# Residue replacements in a minibinder against Perkinsus olseni cofilin

The target is cofilin from Perkinsus olseni.

Target sequence: MTDTGVDASCLAAYNSFKKNRDKRYIIFRANDDDRVVVASEGGRDQTYTDFMAAIADEREPGYGVVDFKPEGSEEEKTLLLLWVPDSCIMKKRMLLVSLKQTMQRYFEGTHRVITARDLSELVPESVSSQLQRC

Starting binder sequence: SALTALEAIRRFADFAEERYERRRRRNRRPLSRAELRAFFARAYREFKRMHGGAGAEEFEEAYRDFMEYLA

The predicted pose of the binder on its target:
């Protein structure tokens, strides 16, 4: 079994997310062994703003999958978002960024990774703008 | 002598963090993004030299993603 640094439960959680469509978001973070695991989830009664509050930790980077409806669009898109704040120590930033290709491959059906370095890049307007440049 | 990509990434992260912290302790001014890119480019070249230039394609790809993040 190839060790990717991403716990197998992450892919299982995403497959359930995609199949059951019962969550708004899943947040993934590195644990104490520098492996990415599921850290938290939010139900469909939550909004994108709730996702922002959940993922935006000043000291901990993370990945998020979230169903998001871009401004002016009639349908939701499943985003893969990388939260890597400048306030986080460099090793954690490097570790999380280094897994970008693995996460993109595992999490089929998402757009390419949207990276946010602070809250201004997480706001819906910024995310919508990044999606339009696709 | 062939490190897996994950092992190379983790070892490089430790290597670069140690040097970054040493520089930060001796230098009171934060590095600009351009200076950070130059710092990590040098650290990457030094790391690869120490490990015989070995690198899974995935490790080099991860490094490029990190350099893009720093841009």
């Amino acid at each position: 079994m190839t060790d990717t640094g991403v716990d197998a439960s992450c892919l299982a959680a995403y497959n359930s997310f995609k199949k059951n469509r019962d969550k708004r978001y899943i947040i993934f973070r590195a644990n104490d062994d520098d492996r990415v695991v599921v850290a938290s989830e939010g139900g469909r009664d939550q909004t994108y703003t709730d996702f922002m509050a959940a993922i935006a930790d000043e000291r901990e980077p993370g990945y998020g999958v979230v169903d998001f409806k871009p401004e002016g669009s009639e349908e939701e898109k499943t985003l893969l978002l990388l939260w890597v704040p400048d306030s986080c120590i460099m090793k954690k930033r490097m570790l999380l960024v280094s897994l970008k290709q693995t996460m993109q491959r595992y999490f089929e059906g998402t757009h390419r990774v949207i990276t946010a370095r602070d809250l201004s890049e997480l706001v819906p307007e910024s995310v919508s703008s990044q999606l339009q440049r696709c | 002598s062939a490190l897996t990509a994950l092992e190379a990434i983790r070892r490089f992260a430790d290597f670069a963090e140690e040097r970054y912290e040493r520089r930060r302790r001796r230098n009171r001014r934060p590095l600009s993004r351009a200076e950070l890119r130059a710092f990590f480019a040098r650290a990457y070249r030094e790391f690869k030299r120490m490990h015989g230039g070995a690198g899974a394609e995935e490790f080099e790809e991860a490094y490029r993603d990190f350099m893009e993040y720093l841009a």

All structures and effects on binding described here are computational predictions, not measurements.

## 1. L6I

The complex formed by cofilin and the binder bearing L6I is predicted to be tighter than the starting one. Leu6, in the binder's first helix, rests against target loop residues Asp3 and Gly5. Isoleucine keeps these contacts and adds the intervening Thr4, suggesting that its shape fits the loop better. This becomes the working design.

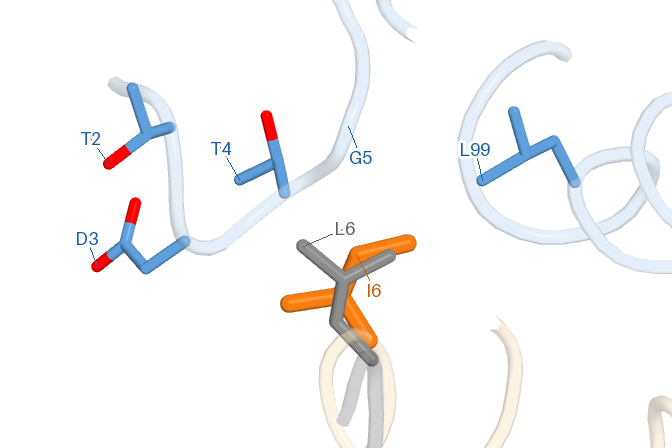
L6I, with the old side chain in gray, the new one in orange and target residues, including Asp3, Thr4 and Gly5, in blue. Throughout, dashed lines are the polar contacts of just the one model drawn; the text counts only contacts that most of the models share.

## 2. R10T, A16S, E17Q, Y20S

Should R10T, A16S, E17Q and Y20S be made, predicted recognition of the target deteriorates sharply. Beforehand, binder Arg10 and Glu17 hydrogen-bond to the backbones of target Asp34 and Lys91, respectively, while Tyr20 lies against target Met90 and Ala16 grazes target Met94. The altered binder cannot be placed reliably, so its contacts are unknown and none of these helix 1 replacements can be singled out.

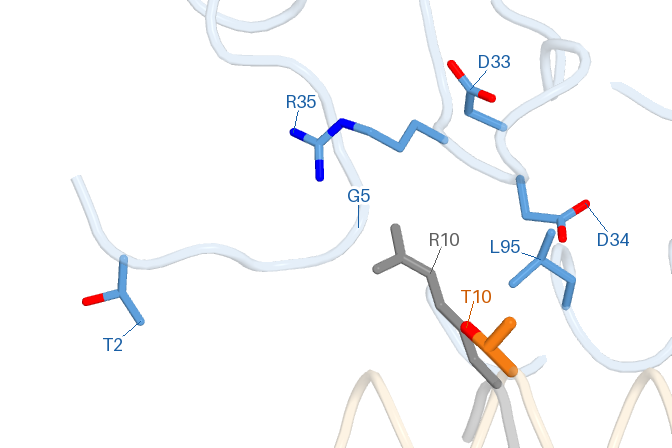
R10T, with target Asp33, Asp34 and Arg35.

## 3. A13K, E17V, E58Q, F66M

Swap in A13K, E17V, E58Q and F66M, and the modelled binder ends up far weaker. In helix 1, Lys13 reaches target Leu95, and Val17 cannot hydrogen-bond to the target's Lys91 backbone. In helix 3, Gln58 leaves target Arg105, and Met66 lacks the ring's contacts with target Met90 and Met94. The binder shifts, lifting Ile6 off the target loop, perhaps because several anchors change together.

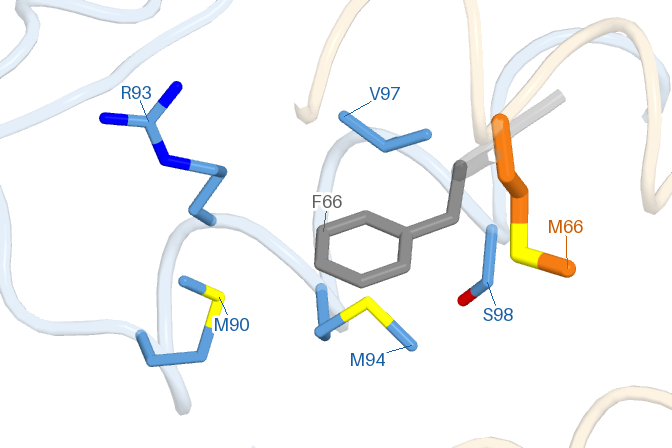
F66M, with target Met90, Met94, Val97 and Ser98.

## 4. A13L, E58K, A62S, Y69F

With A13L, E58K, A62S and Y69F, the complex is expected to be much looser than with the working design. Without the tyrosine hydroxyl, Phe69 in binder helix 3 loses hydrogen bonds to target Asp86, Arg93 and the Val84 backbone, a plausible cost. Binder Leu13 also extends to target Lys91 and Leu95, while Lys58 has no stable partner. New interactions, including a hydrogen bond from Ser62 to the target's Ser98 backbone, apparently do not compensate.

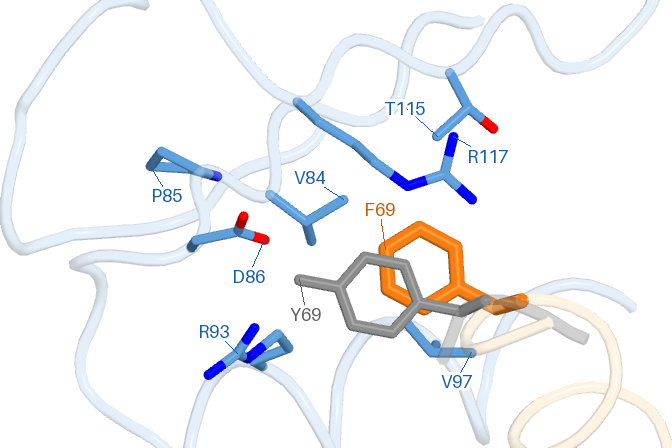
Y69F, with target Val84, Asp86, Arg93 and Arg117.

## 5. P30K

Should P30K be made, recognition is predicted to continue essentially unaltered. Neither proline nor lysine at this binder loop position holds a contact with cofilin. The working design keeps Pro30.

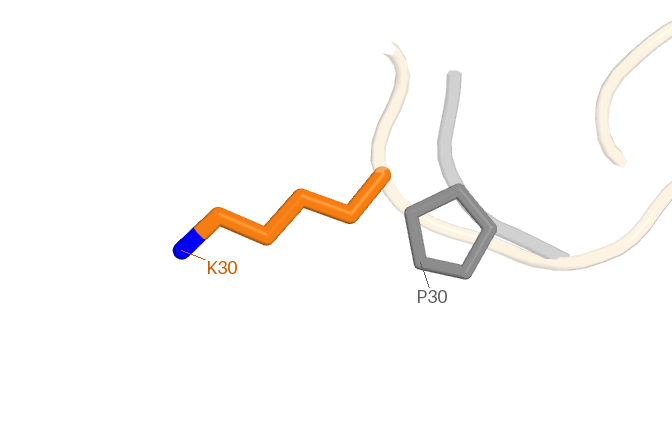
P30K, with no target residue near enough to show.

## 6. L36E

Swap in L36E and the binder is computed to be weaker. Leu36 in helix 2 only brushes target Met90, whereas glutamate forms a salt bridge with target Arg93. However, binder Glu17 loses its hydrogen bond to the target's Lys91 backbone, and Phe66 parts from target Met90. These losses may outweigh the new charge pair, and the replacement is set aside.

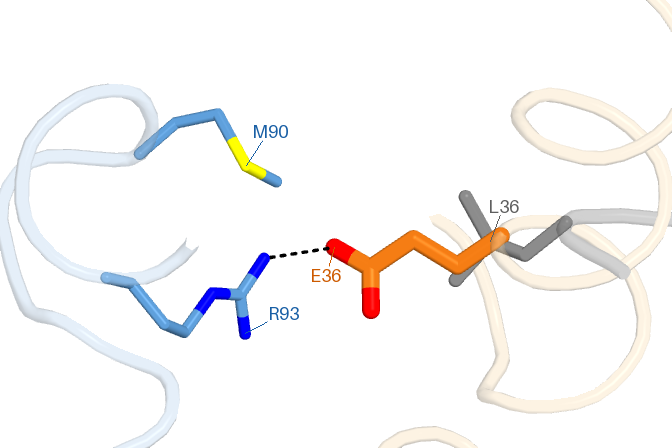
L36E, with target Met90 and Arg93.

## 7. A2P, A13T, E17Q, A62G

The binder bearing A2P, A13T, E17Q and A62G forms a tighter predicted complex. Pro2 sits in a loop without a target partner. Thr13 retains the contact with target Met94, and Gln17 preserves the hydrogen bond to the target's Lys91 backbone, which needs no charge. Gly62 reduces contact with target Ser98, while neighbouring binder Glu61 gains a salt bridge to target Arg105. Removing the methyl group may let helix 3 settle differently, but no replacement is isolated. All four enter the working design.

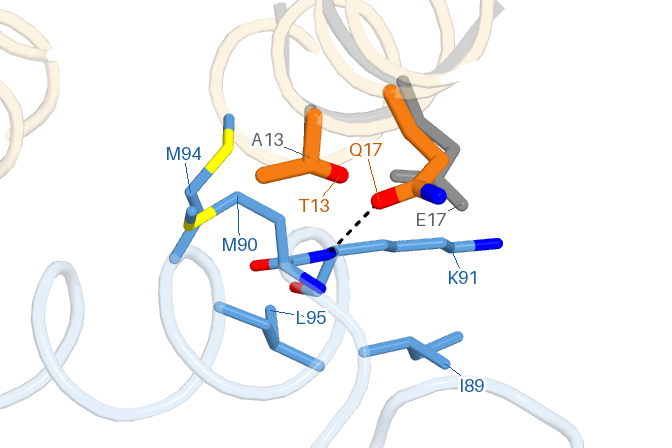
E17Q and A13T, with target Ile89, Met90, Lys91 and Met94.

## 8. I6V, T13I, D14E, R33S

Should I6V, T13I, D14E and R33S be made, modelled recognition deteriorates greatly. The shorter Val6 no longer reaches target Gly5, Glu14 loses the salt bridge to target Lys91, and Ile13 spreads onto target Lys91 and Leu95. Ser33 in helix 2 removes a positive charge near target Arg117, which should be no burden in itself. Elsewhere, binder Ala16, Asp65 and Phe66 lose interactions with target Met94, Lys100 and Met90, respectively, suggesting a broadly disturbed fit.

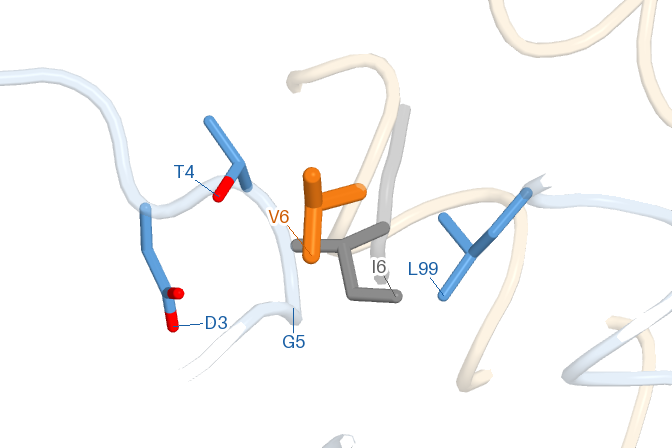
I6V, with target Asp3, Thr4 and Gly5.

## 9. L36E, F40V, E61R

Swap in L36E, F40V and E61R, and the binder is predicted to end up stronger. Glu36 pairs with target Arg93 and now also lies against Met90. The smaller Val40 keeps target Met90 but releases Met94. Binder Phe39 gains target Met90, Phe66 exchanges that residue for target Arg93, and Tyr69 switches a hydrogen bond from target Arg93 to Asp86. Arg61 trades a salt bridge with target Arg105 for a like-charge approach, which does not explain a gain.

Because L36E alone is unfavorable in design 6, context appears to matter, and Val40 may give helix 2 room to adjust. All three replacements are carried forward.

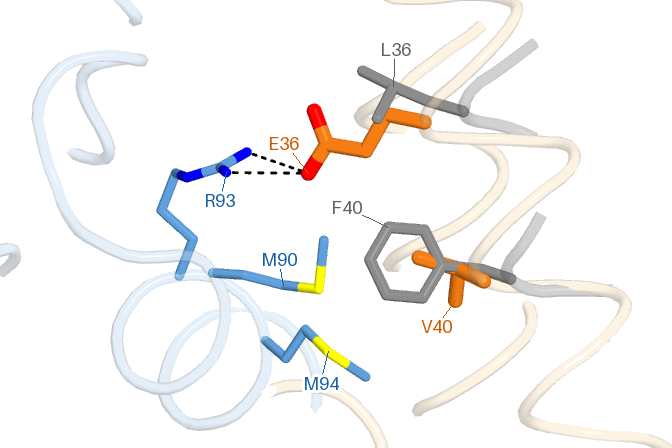
F40V and L36E, with target Met90, Arg93 and Met94.

## 10. D14S, F39L, A56S

With D14S, F39L and A56S, the computed complex is about as tight as with the working design. Ser14 replaces the salt bridge to target Lys91 with a hydrogen bond. Leu39 loses target Met90, but binder Phe66 regains it, possibly compensating. Binder loop position 56 remains without a partner. None of the replacements is retained.

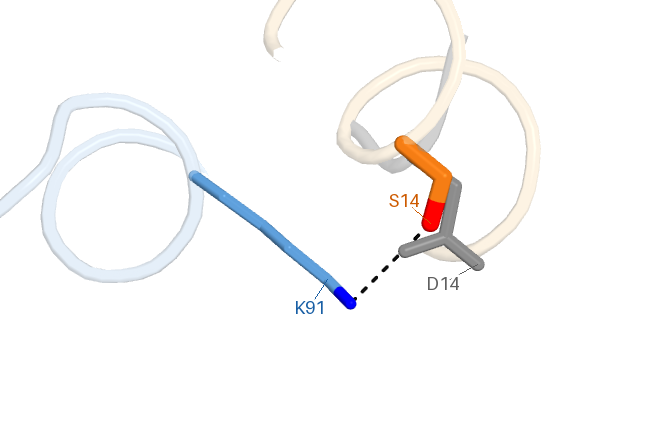
D14S, with target Lys91.

## 11. F12I, Y20K, E68T

Should F12I, Y20K and E68T be made, recognition is expected to deteriorate severely. The design removes helix 1 rings that cover target Met94 and Met90, along with Glu68, which skims target Arg117. Aromatic rings generally suit methionine, so their loss is a reasonable suspect, but no dependable binding arrangement emerges to confirm this.

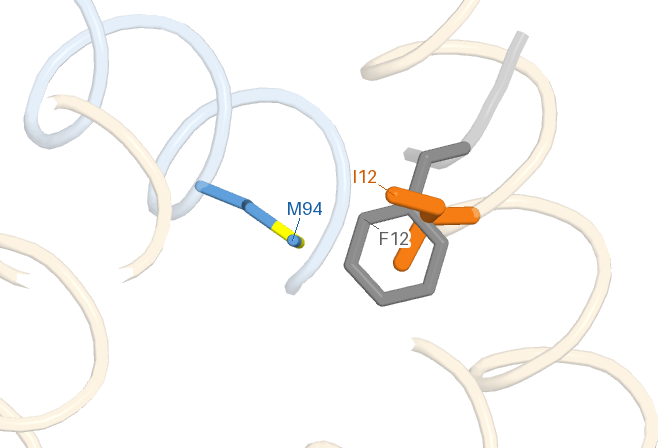
F12I, with target Met94.

## 12. D14S

Swap in D14S alone and the binder is predicted to bind much like the working design. Asp14 pairs with target Lys91 but also sits near the negative charge of target Asp34. Serine hydrogen-bonds to the lysine without that repulsion, so the effects may cancel. Asp14 stays.

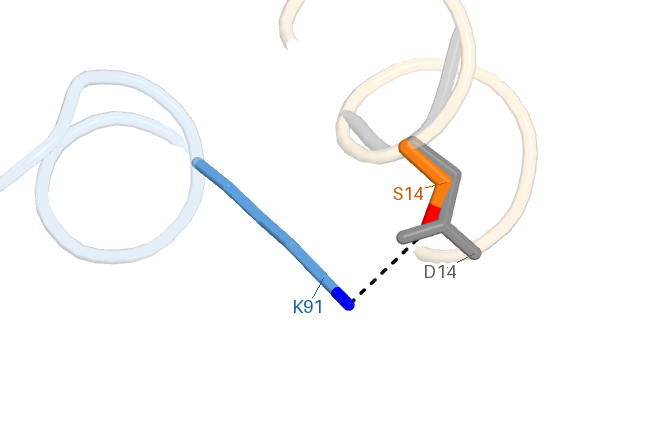
D14S beside target Lys91.

## 13. L3M, A16S, P30K

The complex bearing L3M, A16S and P30K shows no appreciable change in predicted tightness. Binder loop positions 3 and 30 make no lasting contact before or after, and Ser16 is small enough to rest on target Met94 as alanine does. The working design is unchanged.

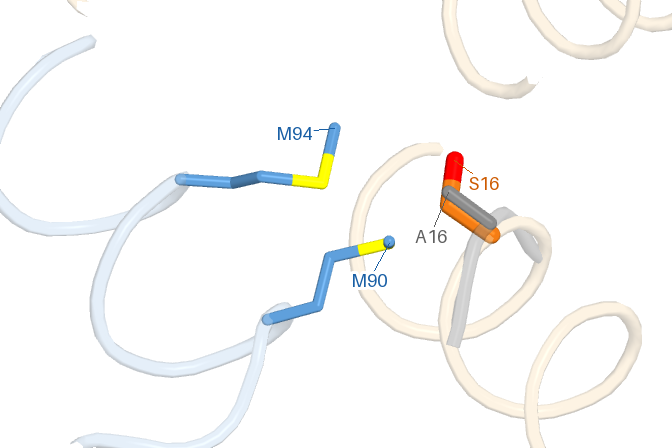
A16S, with target Met90 and Met94.

## 14. Y20S, K48L, A56S

Should Y20S, K48L and A56S be made, computed recognition stays about level. Ser20 still touches target Met90, suggesting that the ring is dispensable here. Binder positions 48, in helix 2, and 56 do not engage cofilin. These replacements are not adopted.

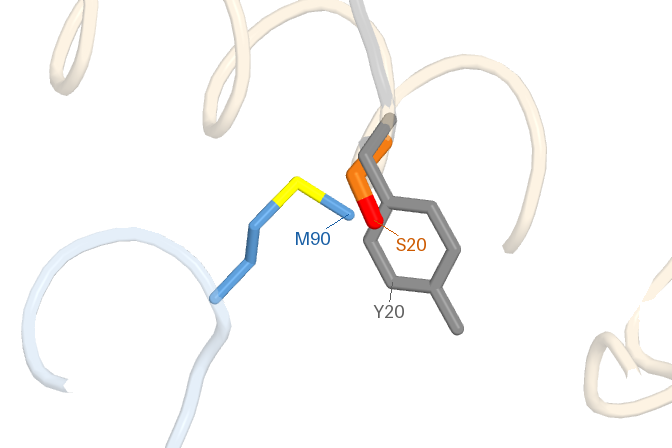
Y20S, with target Met90.

## 15. R10K, D14E, A16Q, F66Y

Swap in R10K, D14E, A16Q and F66Y, and predicted binding ends up much weaker. Lys10 keeps the charge but loses arginine's salt bridge to target Asp3 and hydrogen bond to the Asp34 backbone. Glu14 loses target Lys91 while remaining near Asp34. Gln16 extends to target Met90 and Tyr66 hydrogen-bonds to target Arg93, but binder Phe39 and Val40 leave Met90, and Tyr69 loses its bond to target Asp86. Both lost polar anchors and crowding could contribute.

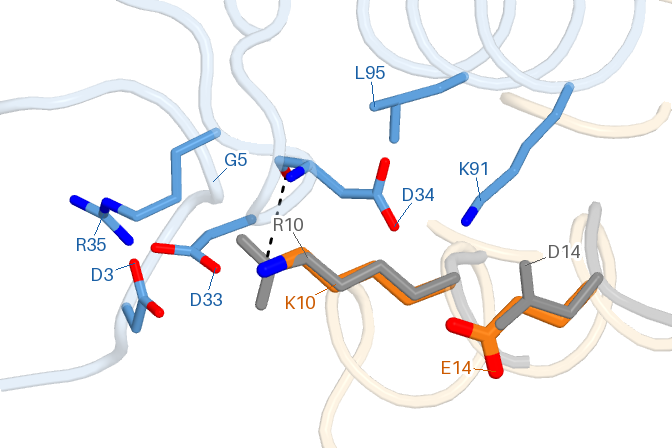
R10K and D14E, with target Asp3, Asp34, Arg35 and Lys91.

## 16. A16S, E36N, E58R, R61L

With A16S, E36N, E58R and R61L, the modelled complex is far looser. Neutral Asn36 gives up the salt bridge to target Arg93, and Arg58 abolishes the one that Glu58 now makes with target Arg105. Leu61 loses contact with target Gln101. Since Ser16 keeps target Met94 and is tolerated in design 13, the other replacements are likelier causes.

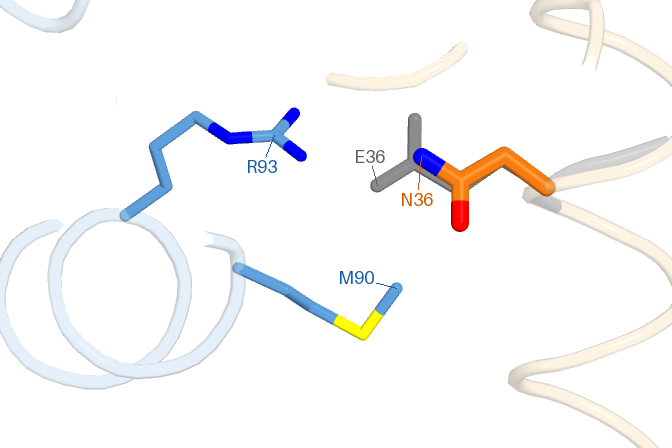
E36N, with target Met90 and Arg93.

## 17. Y20L, E36Y, E68D

Should Y20L, E36Y and E68D be made, predicted recognition falls steeply. Leu20 maintains contact with target Met90, and Asp68 loses a marginal one with target Arg117. Bulky Tyr36 offers target Arg93 a hydrogen bond in place of a salt bridge, while binder Ala16 and Val40 separate from target Met94 and Met90. New hydrogen bonds from binder Arg61 and Gly62 to target Gln101 and Ser98 seem insufficient to offset this.

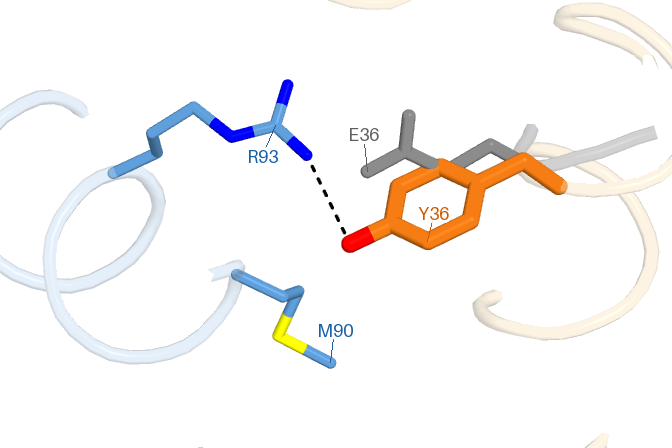
E36Y, with target Met90 and Arg93.

## 18. R10Y, T13R, D14R, R37L

Swap in R10Y, T13R, D14R and R37L, and the binder is expected to be far weaker. It has no reliable placement on cofilin, so only the old contacts offer clues. The arginine that holds target Asp3 and Asp34 is gone, and new arginines occupy positions facing target Lys91, where repulsion is plausible. Binder Arg37, in helix 2, has no persistent contact to lose.

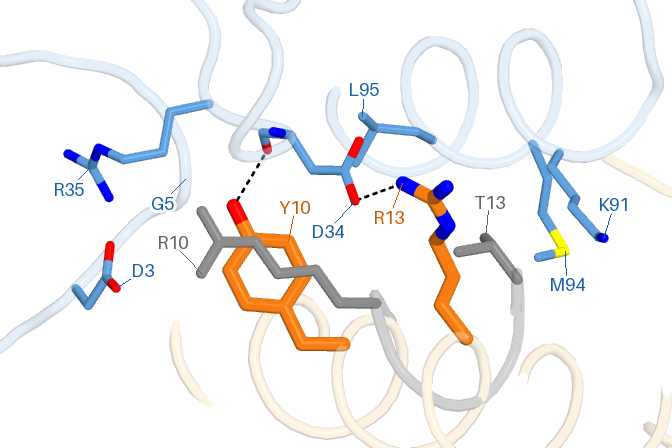
R10Y and T13R, with target Asp3, Asp34, Lys91 and Met94.

## The resulting design and what cofilin favors

Design 9 is the best overall, with far better predicted binding than the start and a confidently modelled interface. It carries A2P, L6I, A13T, E17Q, L36E, F40V, E61R and A62G.

Final binder sequence: SPLTAIEAIRRFTDFAQERYERRRRRNRRPLSRAEERAFVARAYREFKRMHGGAGAEEFERGYRDFMEYLA

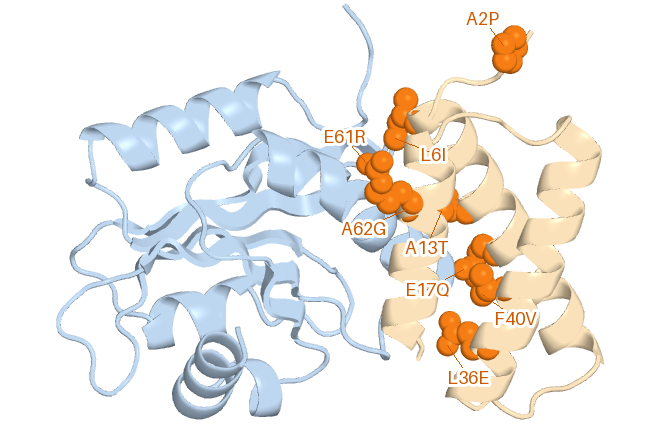
The final complex, with cofilin in pale blue, the binder in pale orange and side chains that differ from the start as orange spheres.

The predictions favor a largely nonpolar surface over the target helix bearing Met90, Met94, Val97 and Ser98, supplied by binder Ile9, Phe12, Phe39, Val40 and Phe66. Isoleucine at binder position 6, against the target's Asp3 to Gly5 loop, provides the only improvement traced to a single replacement. Small side chains suit binder positions 13 (alanine or threonine) and 16 (alanine or serine).

Around this core, the predictions favor specific polar partners: binder Arg10 for target Asp3 and Asp34, Gln17 for the target's Lys91 backbone, Glu58 for target Arg105, and Tyr69 for target Val84 and Asp86. Glu36, opposite target Arg93, is favored in the design that also carries Val40 and Arg61, but not as a lone replacement. Binder position 14 accepts aspartate or serine facing target Lys91, position 20 tolerates serine, and the replacements at loop positions 3, 30 and 56 make little difference.

The predictions disfavor enlarging binder positions 13, 14 or 16 beyond these residues, replacing Arg10, Phe12 or Phe66, removing the Tyr69 hydroxyl, and giving up the acids that face the target's arginines. Each of these cautions is inferred from designs with several simultaneous replacements, so the individual costs remain uncertain.